The target was a DUF177 domain-containing protein from Chloroflexota, possibly a single domain of it: MMKLSRLRFNFGFLLEADYGTSRRIELDYPSIQLSDDVTLTPLQGTLTATRTTEGIYIQGRLESSMSLDCVRCLDEAIVPLEIALDELYYYPPQVAPPGEHRVGEDGMIDLAPLVRELSLLALPIKVLCRPDCLGLCQECGANLNLGDCGCDESDIDPRLAMLESLLKNSGNAN

The starting binder was a 114-residue nanobody (VHH): QVQLVESGGGLVQVGGSLRLSCVVSGSNFSKYAVGWYRQAPGKRREMVADIFVRGFTDYAGSVKGRFTISRDNAKKTSYLQMNNVKPEDTGVYYCRLAEGGGYWGQGTQVTVSS

Residues were numbered sequentially along each chain, rather than by an antibody scheme. The site comprised a set of target strands, bearing Gly20, Arg24, Thr50, Tyr57, Gln59, Asp86 and Leu88, and adjoining loops, bearing Asp18, Tyr19, Thr52 and Thr53. The nanobody's CDR2 supplied much of the starting interface, with further contacts from CDR1 and framework residues Tyr37, Arg44 and Met47. All structures and all changes in binding were computed, and none was checked by experiment. Each mutant was compared with the parent sequence, meaning the best design up to that point.

Tyrosine in place of Gly100, in the binder's CDR3, gave a far poorer predicted binder. The glycine had only grazed target Arg24, and the mutant could not be placed reliably on the target. A large ring may not have fitted there, or the loop may have needed glycine's backbone flexibility.

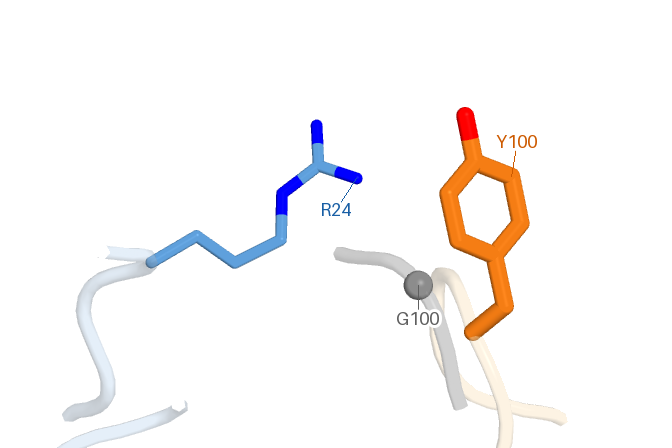
Tyrosine in place of binder Gly100 near target Arg24, with the old side chain in gray, the new one in orange and target residues in blue. Only one of the repeated predictions is pictured each time, with dashes for its possible hydrogen bonds; the text goes by what most predictions agree on, which may be fewer bonds.

With arginine in place of Gly100, the mutant was a much poorer predicted binder. Glycine's slight contact with target Arg24 gave way to an uncertain binding mode. Repulsion between the arginines could have contributed, although the result with uncharged tyrosine suggested that charge was not the whole problem.

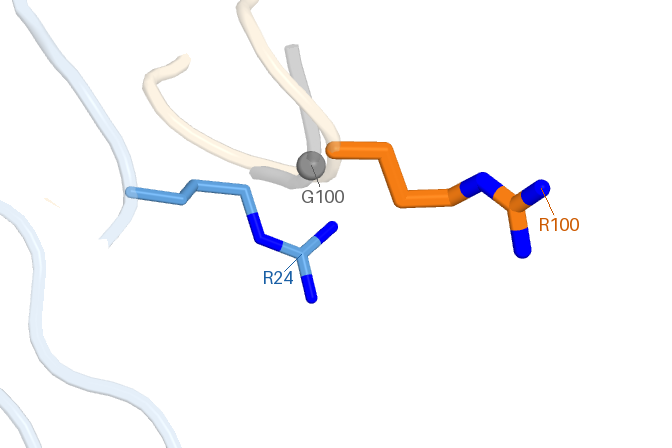
Arginine in place of binder Gly100, overlaid on the parent's pose, with target Arg24.

Methionine in place of Gly100 made a poorer predicted binder, though by a smaller margin. Even this flexible, neutral side chain left no dependable model of the complex. Together, the mutants suggested that the position had little room beside target Arg24 or required a backbone shape that glycine adopts easily. Gly100 was retained.

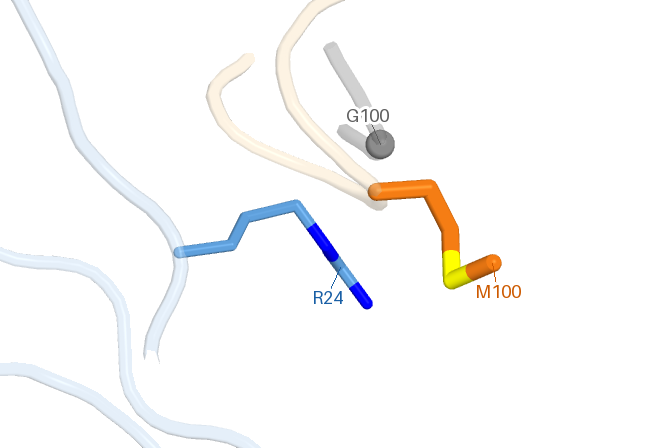
Methionine in place of binder Gly100, with target Arg24.

Aspartate in place of the neighboring Gly101 produced a far better predicted binder. The glycine had made no consistent contact with the target, whereas the aspartate formed a salt bridge with target Arg24. Pairing a short acidic side chain with this positive charge probably gave CDR3 an anchor. Asp101 entered the parent sequence.

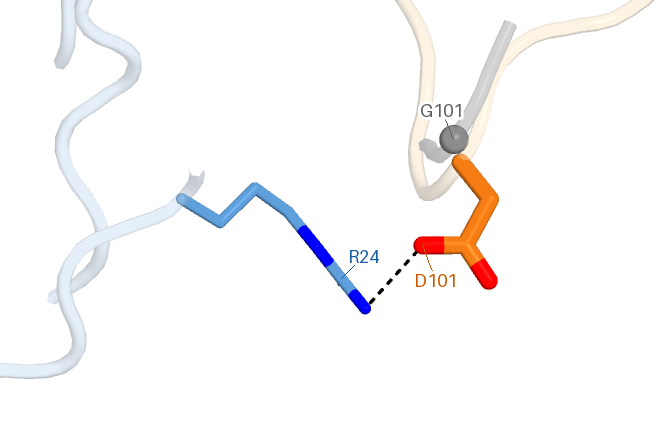
Aspartate in place of binder Gly101, with target Arg24.

Glutamine in place of CDR2 Val53 left a predicted binder about equal to the parent. Valine had rested against target Gln59, and the new amide hydrogen-bonded to it instead. Elsewhere, binder Tyr37 lost its hydrogen bond to the backbone of target Gly20, binder Phe52 lost contact with target Thr52, and binder Arg54 lost its backbone hydrogen bond to target Asp86. These losses may have offset the new bond, and valine stayed.

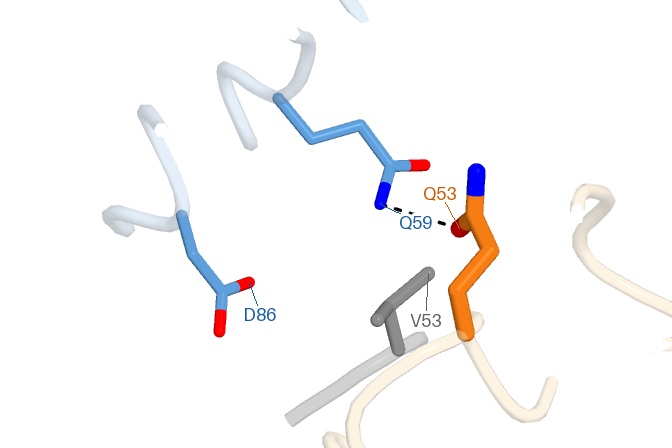
Glutamine in place of binder Val53, with target Gln59 and Asp86.

The mutant with leucine in place of Arg96, in CDR3, was a far poorer predicted binder. Arginine had only brushed target Gly20 and Ser22, yet without it the model found no convincing placement. Such light contacts did not explain so large a loss, though a branched hydrocarbon may have suited this spot less well than a polar side chain.

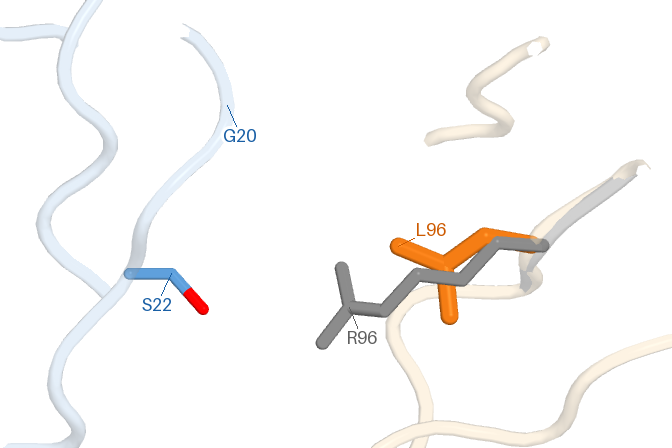
Leucine in place of binder Arg96, overlaid on the parent's pose, with target Gly20 and Ser22.

Leucine in place of Asp58, together with glutamine in place of Tyr59, yielded a much poorer predicted binder. In the parent's CDR2, Asp58 had lain against target Thr52 and Thr53 and hydrogen-bonded to both the backbone and side chain of Thr53, which binder Tyr59 only skimmed. The mutant had no well-defined position on the target. Leucine's side chain cannot accept hydrogen bonds, which offered a likely cause, but the mutations were not tested separately.

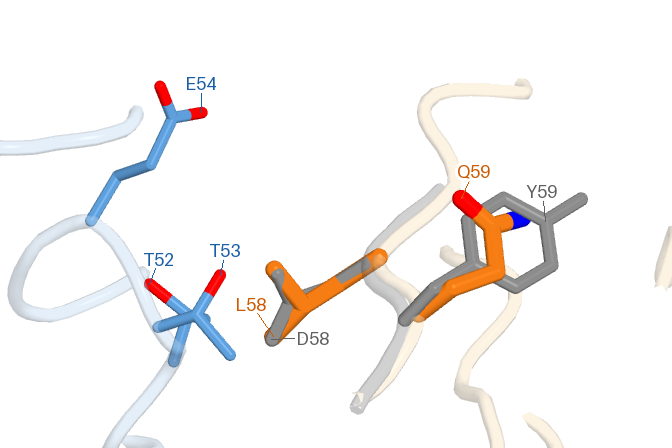
Leucine in place of binder Asp58 and glutamine in place of Tyr59, overlaid on the parent's pose, with target Thr52, Thr53 and Glu54.

A mutant carrying tyrosine in place of CDR1 Lys31 and lysine in place of CDR2 Arg54 was a better predicted binder. Tyr31 preserved the backbone hydrogen bond to target Gln59 and added contact with target Arg61, whose long side chain can pair well with an aromatic ring. Lys54 kept the packing and backbone hydrogen bond with target Asp86, but lost the salt bridges that arginine had made in this parent with target Asp86 and Glu87. The new packing may have outweighed that loss, although neither mutation could be credited alone. Both were carried forward.

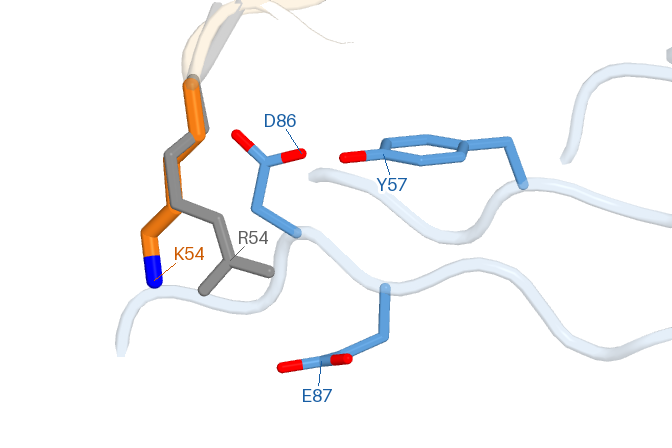
Lysine in place of binder Arg54, with target Tyr57, Asp86 and Glu87.

Serine in place of Asp50 and isoleucine in place of Phe52, both in CDR2, together made a far poorer predicted binder. Asp50 had lightly contacted target Gly20 and Thr50, and serine grazed only Gly20. Phe52 had spanned target Thr50, Thr52 and Tyr57, whereas isoleucine exchanged Thr52 for Gln59. The nanobody shifted: its Tyr31 lost hold of target Gln59 and Arg61, and its Tyr37 moved its hydrogen bond from the backbone of target Gly20 to that of Tyr19. The flat phenyl ring may have helped set the binding orientation, but the serine could also have contributed to the shift.

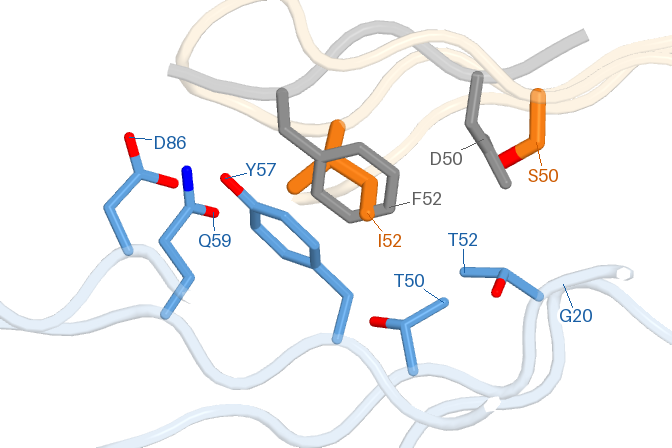
Isoleucine in place of binder Phe52 and serine in place of Asp50, with target Gly20, Thr50, Thr52, Tyr57 and Gln59.

Combining alanine in place of Val53 with arginine in place of Phe56 gave a much poorer predicted binder. Alanine replaced valine's packing against target Gln59 with only glancing contacts. Phe56 had rested on target Tyr57 and Leu88; arginine kept Leu88 and hydrogen-bonded to target Tyr90, but gave up Tyr57. Binder Phe52 also lost contact with target Thr50. Binder Ala33 and Gly100 gained backbone hydrogen bonds to target Gln59 and Thr48, respectively, and binder Tyr37 settled against target Gly20. These gains apparently did not make up for the diminished nonpolar packing in CDR2.

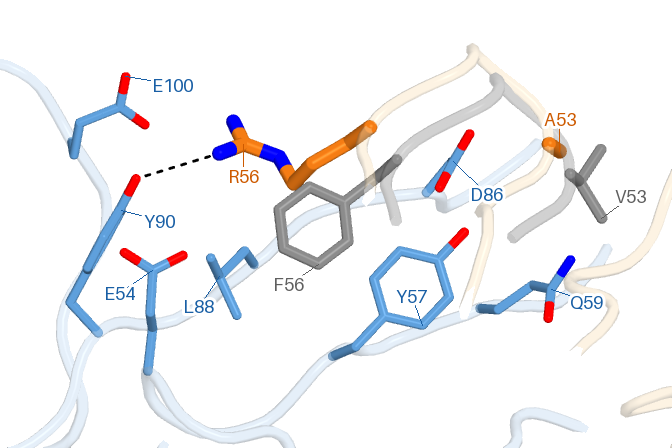
Arginine in place of binder Phe56 and alanine in place of Val53, with target residues including Tyr57, Gln59, Leu88 and Tyr90.

Lysine in place of CDR1 Tyr32, paired with isoleucine in place of Asp58, resulted in a far poorer predicted binder. Tyr32 had made only marginal contact with target Gln59, while Asp58 had held the target loop at Thr52 and Thr53. No reliable arrangement emerged for the mutant. As with leucine, a nonpolar residue at position 58 removed the hydrogen-bonding carboxylate, although the accompanying mutation again prevented firm attribution.

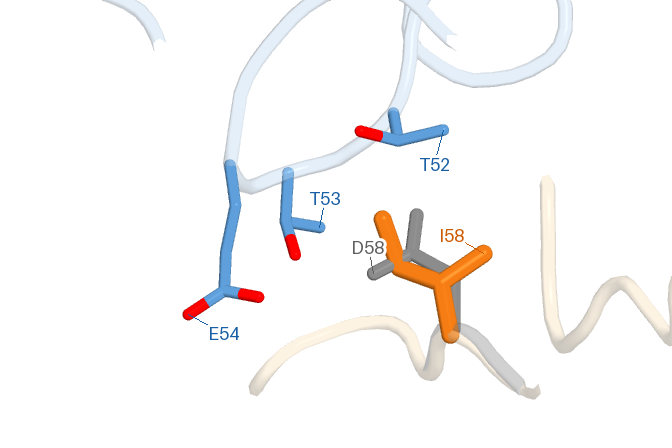
Isoleucine in place of binder Asp58, overlaid on the parent's pose, with target Thr52, Thr53 and Glu54.

With histidine in place of Arg96, the mutant was neither a better nor a poorer predicted binder to any clear degree. In this parent, arginine hydrogen-bonded to target Ser22, whereas histidine made no lasting target contact. That bond therefore seemed dispensable. Since leucine had fared badly, polarity or side-chain shape may have mattered more than direct contact. The parent kept Arg96.

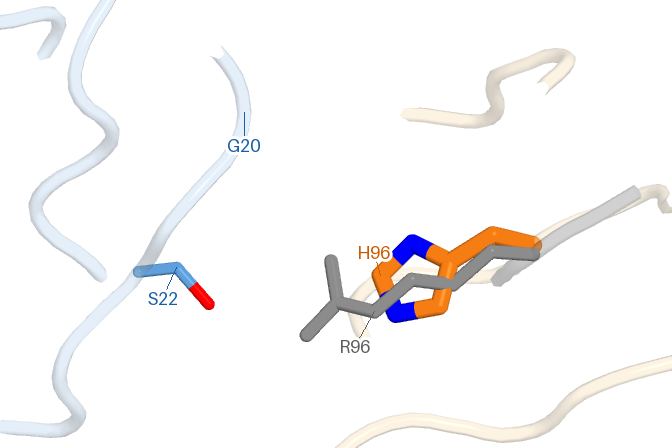
Histidine in place of binder Arg96, with target Gly20 and Ser22.

Tyrosine in place of CDR1 Ala33, along with isoleucine in place of Arg96, made a much poorer predicted binder. Ala33 had just reached target Gln59 and Arg96 had bonded to target Ser22, but the mutant's placement was too uncertain to assign contacts. Isoleucine resembled the poorly tolerated leucine at position 96, and the tyrosine may have crowded a space that alanine fitted. Either could have been responsible.

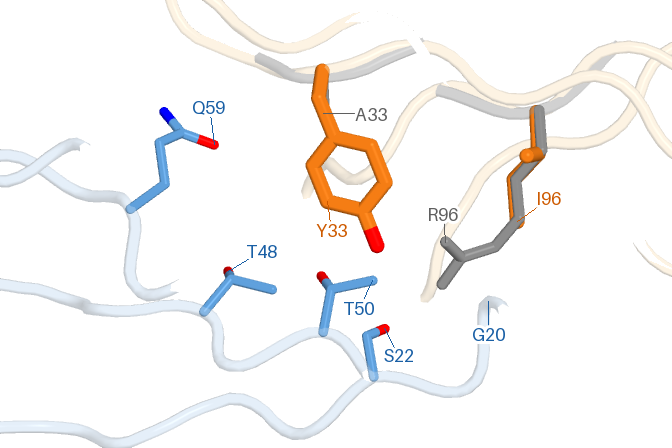
Tyrosine in place of binder Ala33 and isoleucine in place of Arg96, overlaid on the parent's pose, with target Gly20, Ser22, Thr48, Thr50 and Gln59.

Arginine in place of Asp101 produced a poorer predicted binder. The salt bridge to target Arg24 disappeared, and the new side chain made only faint contact with that residue. Since aspartate had outperformed both glycine and arginine, the opposite charge was the likely source of its advantage.

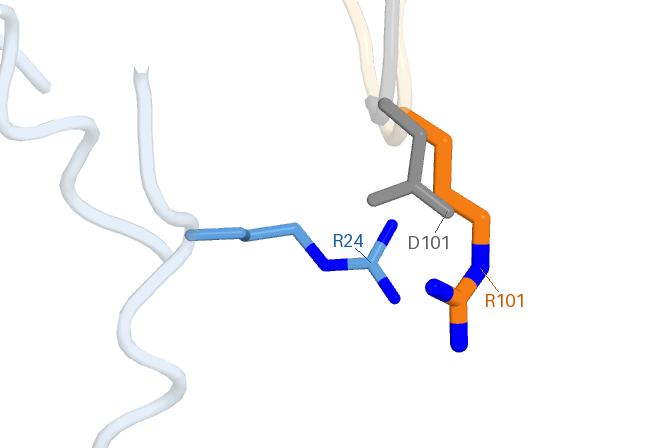
Arginine in place of binder Asp101, with target Arg24.

The mutant with leucine in place of Asp50 was a better predicted binder. Where aspartate had merely brushed target Gly20 and Thr50, leucine fitted against Gly20, and binder Tyr37 gained packing there too. Glycine leaves its backbone exposed, and a nonpolar side chain could plausibly cover it without the cost of burying an unpaired charge. Leu50 joined the parent sequence.

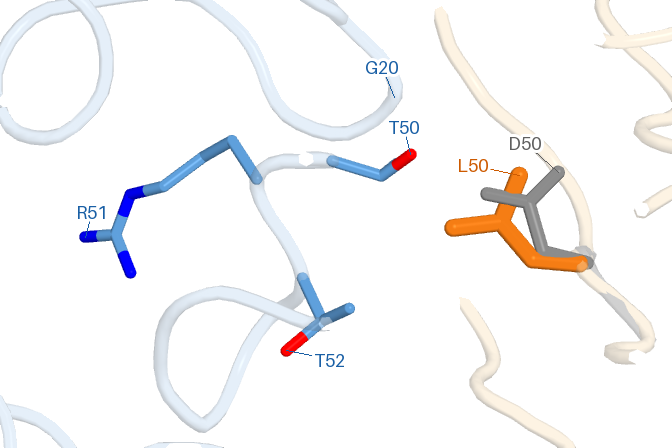
Leucine in place of binder Asp50, with target Gly20, Thr50, Arg51 and Thr52.

Lysine in place of Leu50 gave a far poorer predicted binder. Leucine's snug contact with target Gly20 gave way to a complex that could not be modelled with confidence. Leucine had now outperformed both an acidic and a basic residue, which suggested that this pocket preferred an uncharged, nonpolar occupant.

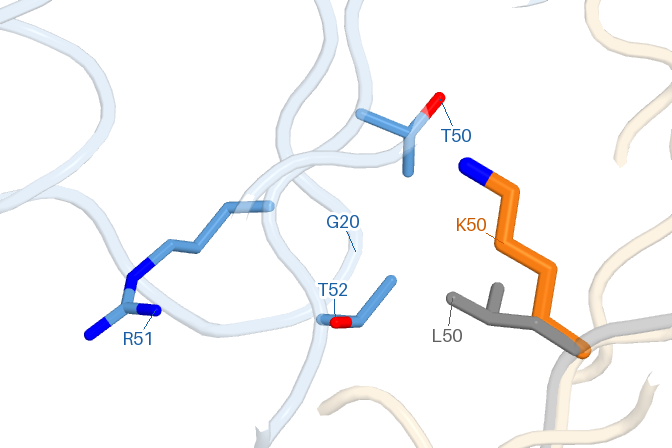
Lysine in place of binder Leu50, overlaid on the parent's pose, with target Gly20, Thr50, Arg51 and Thr52.

The best design overall carried Tyr31, Leu50, Lys54 and Asp101. It was a far better predicted binder than the starting nanobody, and its interface was modelled with confidence: QVQLVESGGGLVQVGGSLRLSCVVSGSNFSYYAVGWYRQAPGKRREMVALIFVKGFTDYAGSVKGRFTISRDNAKKTSYLQMNNVKPEDTGVYYCRLAEGDGYWGQGTQVTVSS

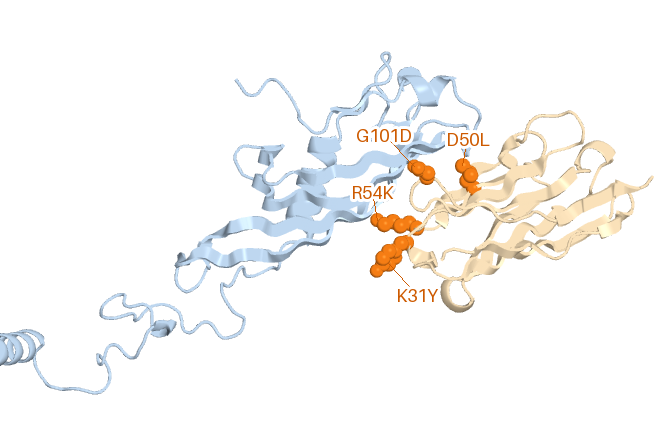
The whole final complex, with the target in pale blue, the binder in pale orange and the side chains that differ from the start as orange spheres.

For this target, the predictions favored an acidic residue at binder position 101, opposite target Arg24, and a nonpolar one at position 50, joining binder Tyr37 and Met47 over target Gly20. The preferred CDR2 kept aromatic Phe52 and Phe56 against the target surface formed by Thr50, Thr52, Tyr57 and Leu88, and Asp58 as a hydrogen-bond acceptor for target Thr53, although the evidence for these came from paired mutations. Binder Tyr31 against target Arg61 and binder Lys54 against target Asp86 were favored as a pair. Binder position 53 accepted valine or glutamine beside target Gln59, and position 96 accepted arginine or histidine. The predictions argued against large side chains at binder position 100, a positive charge at 101, either charge at 50 and branched hydrocarbons at 96 and, less certainly, at 58.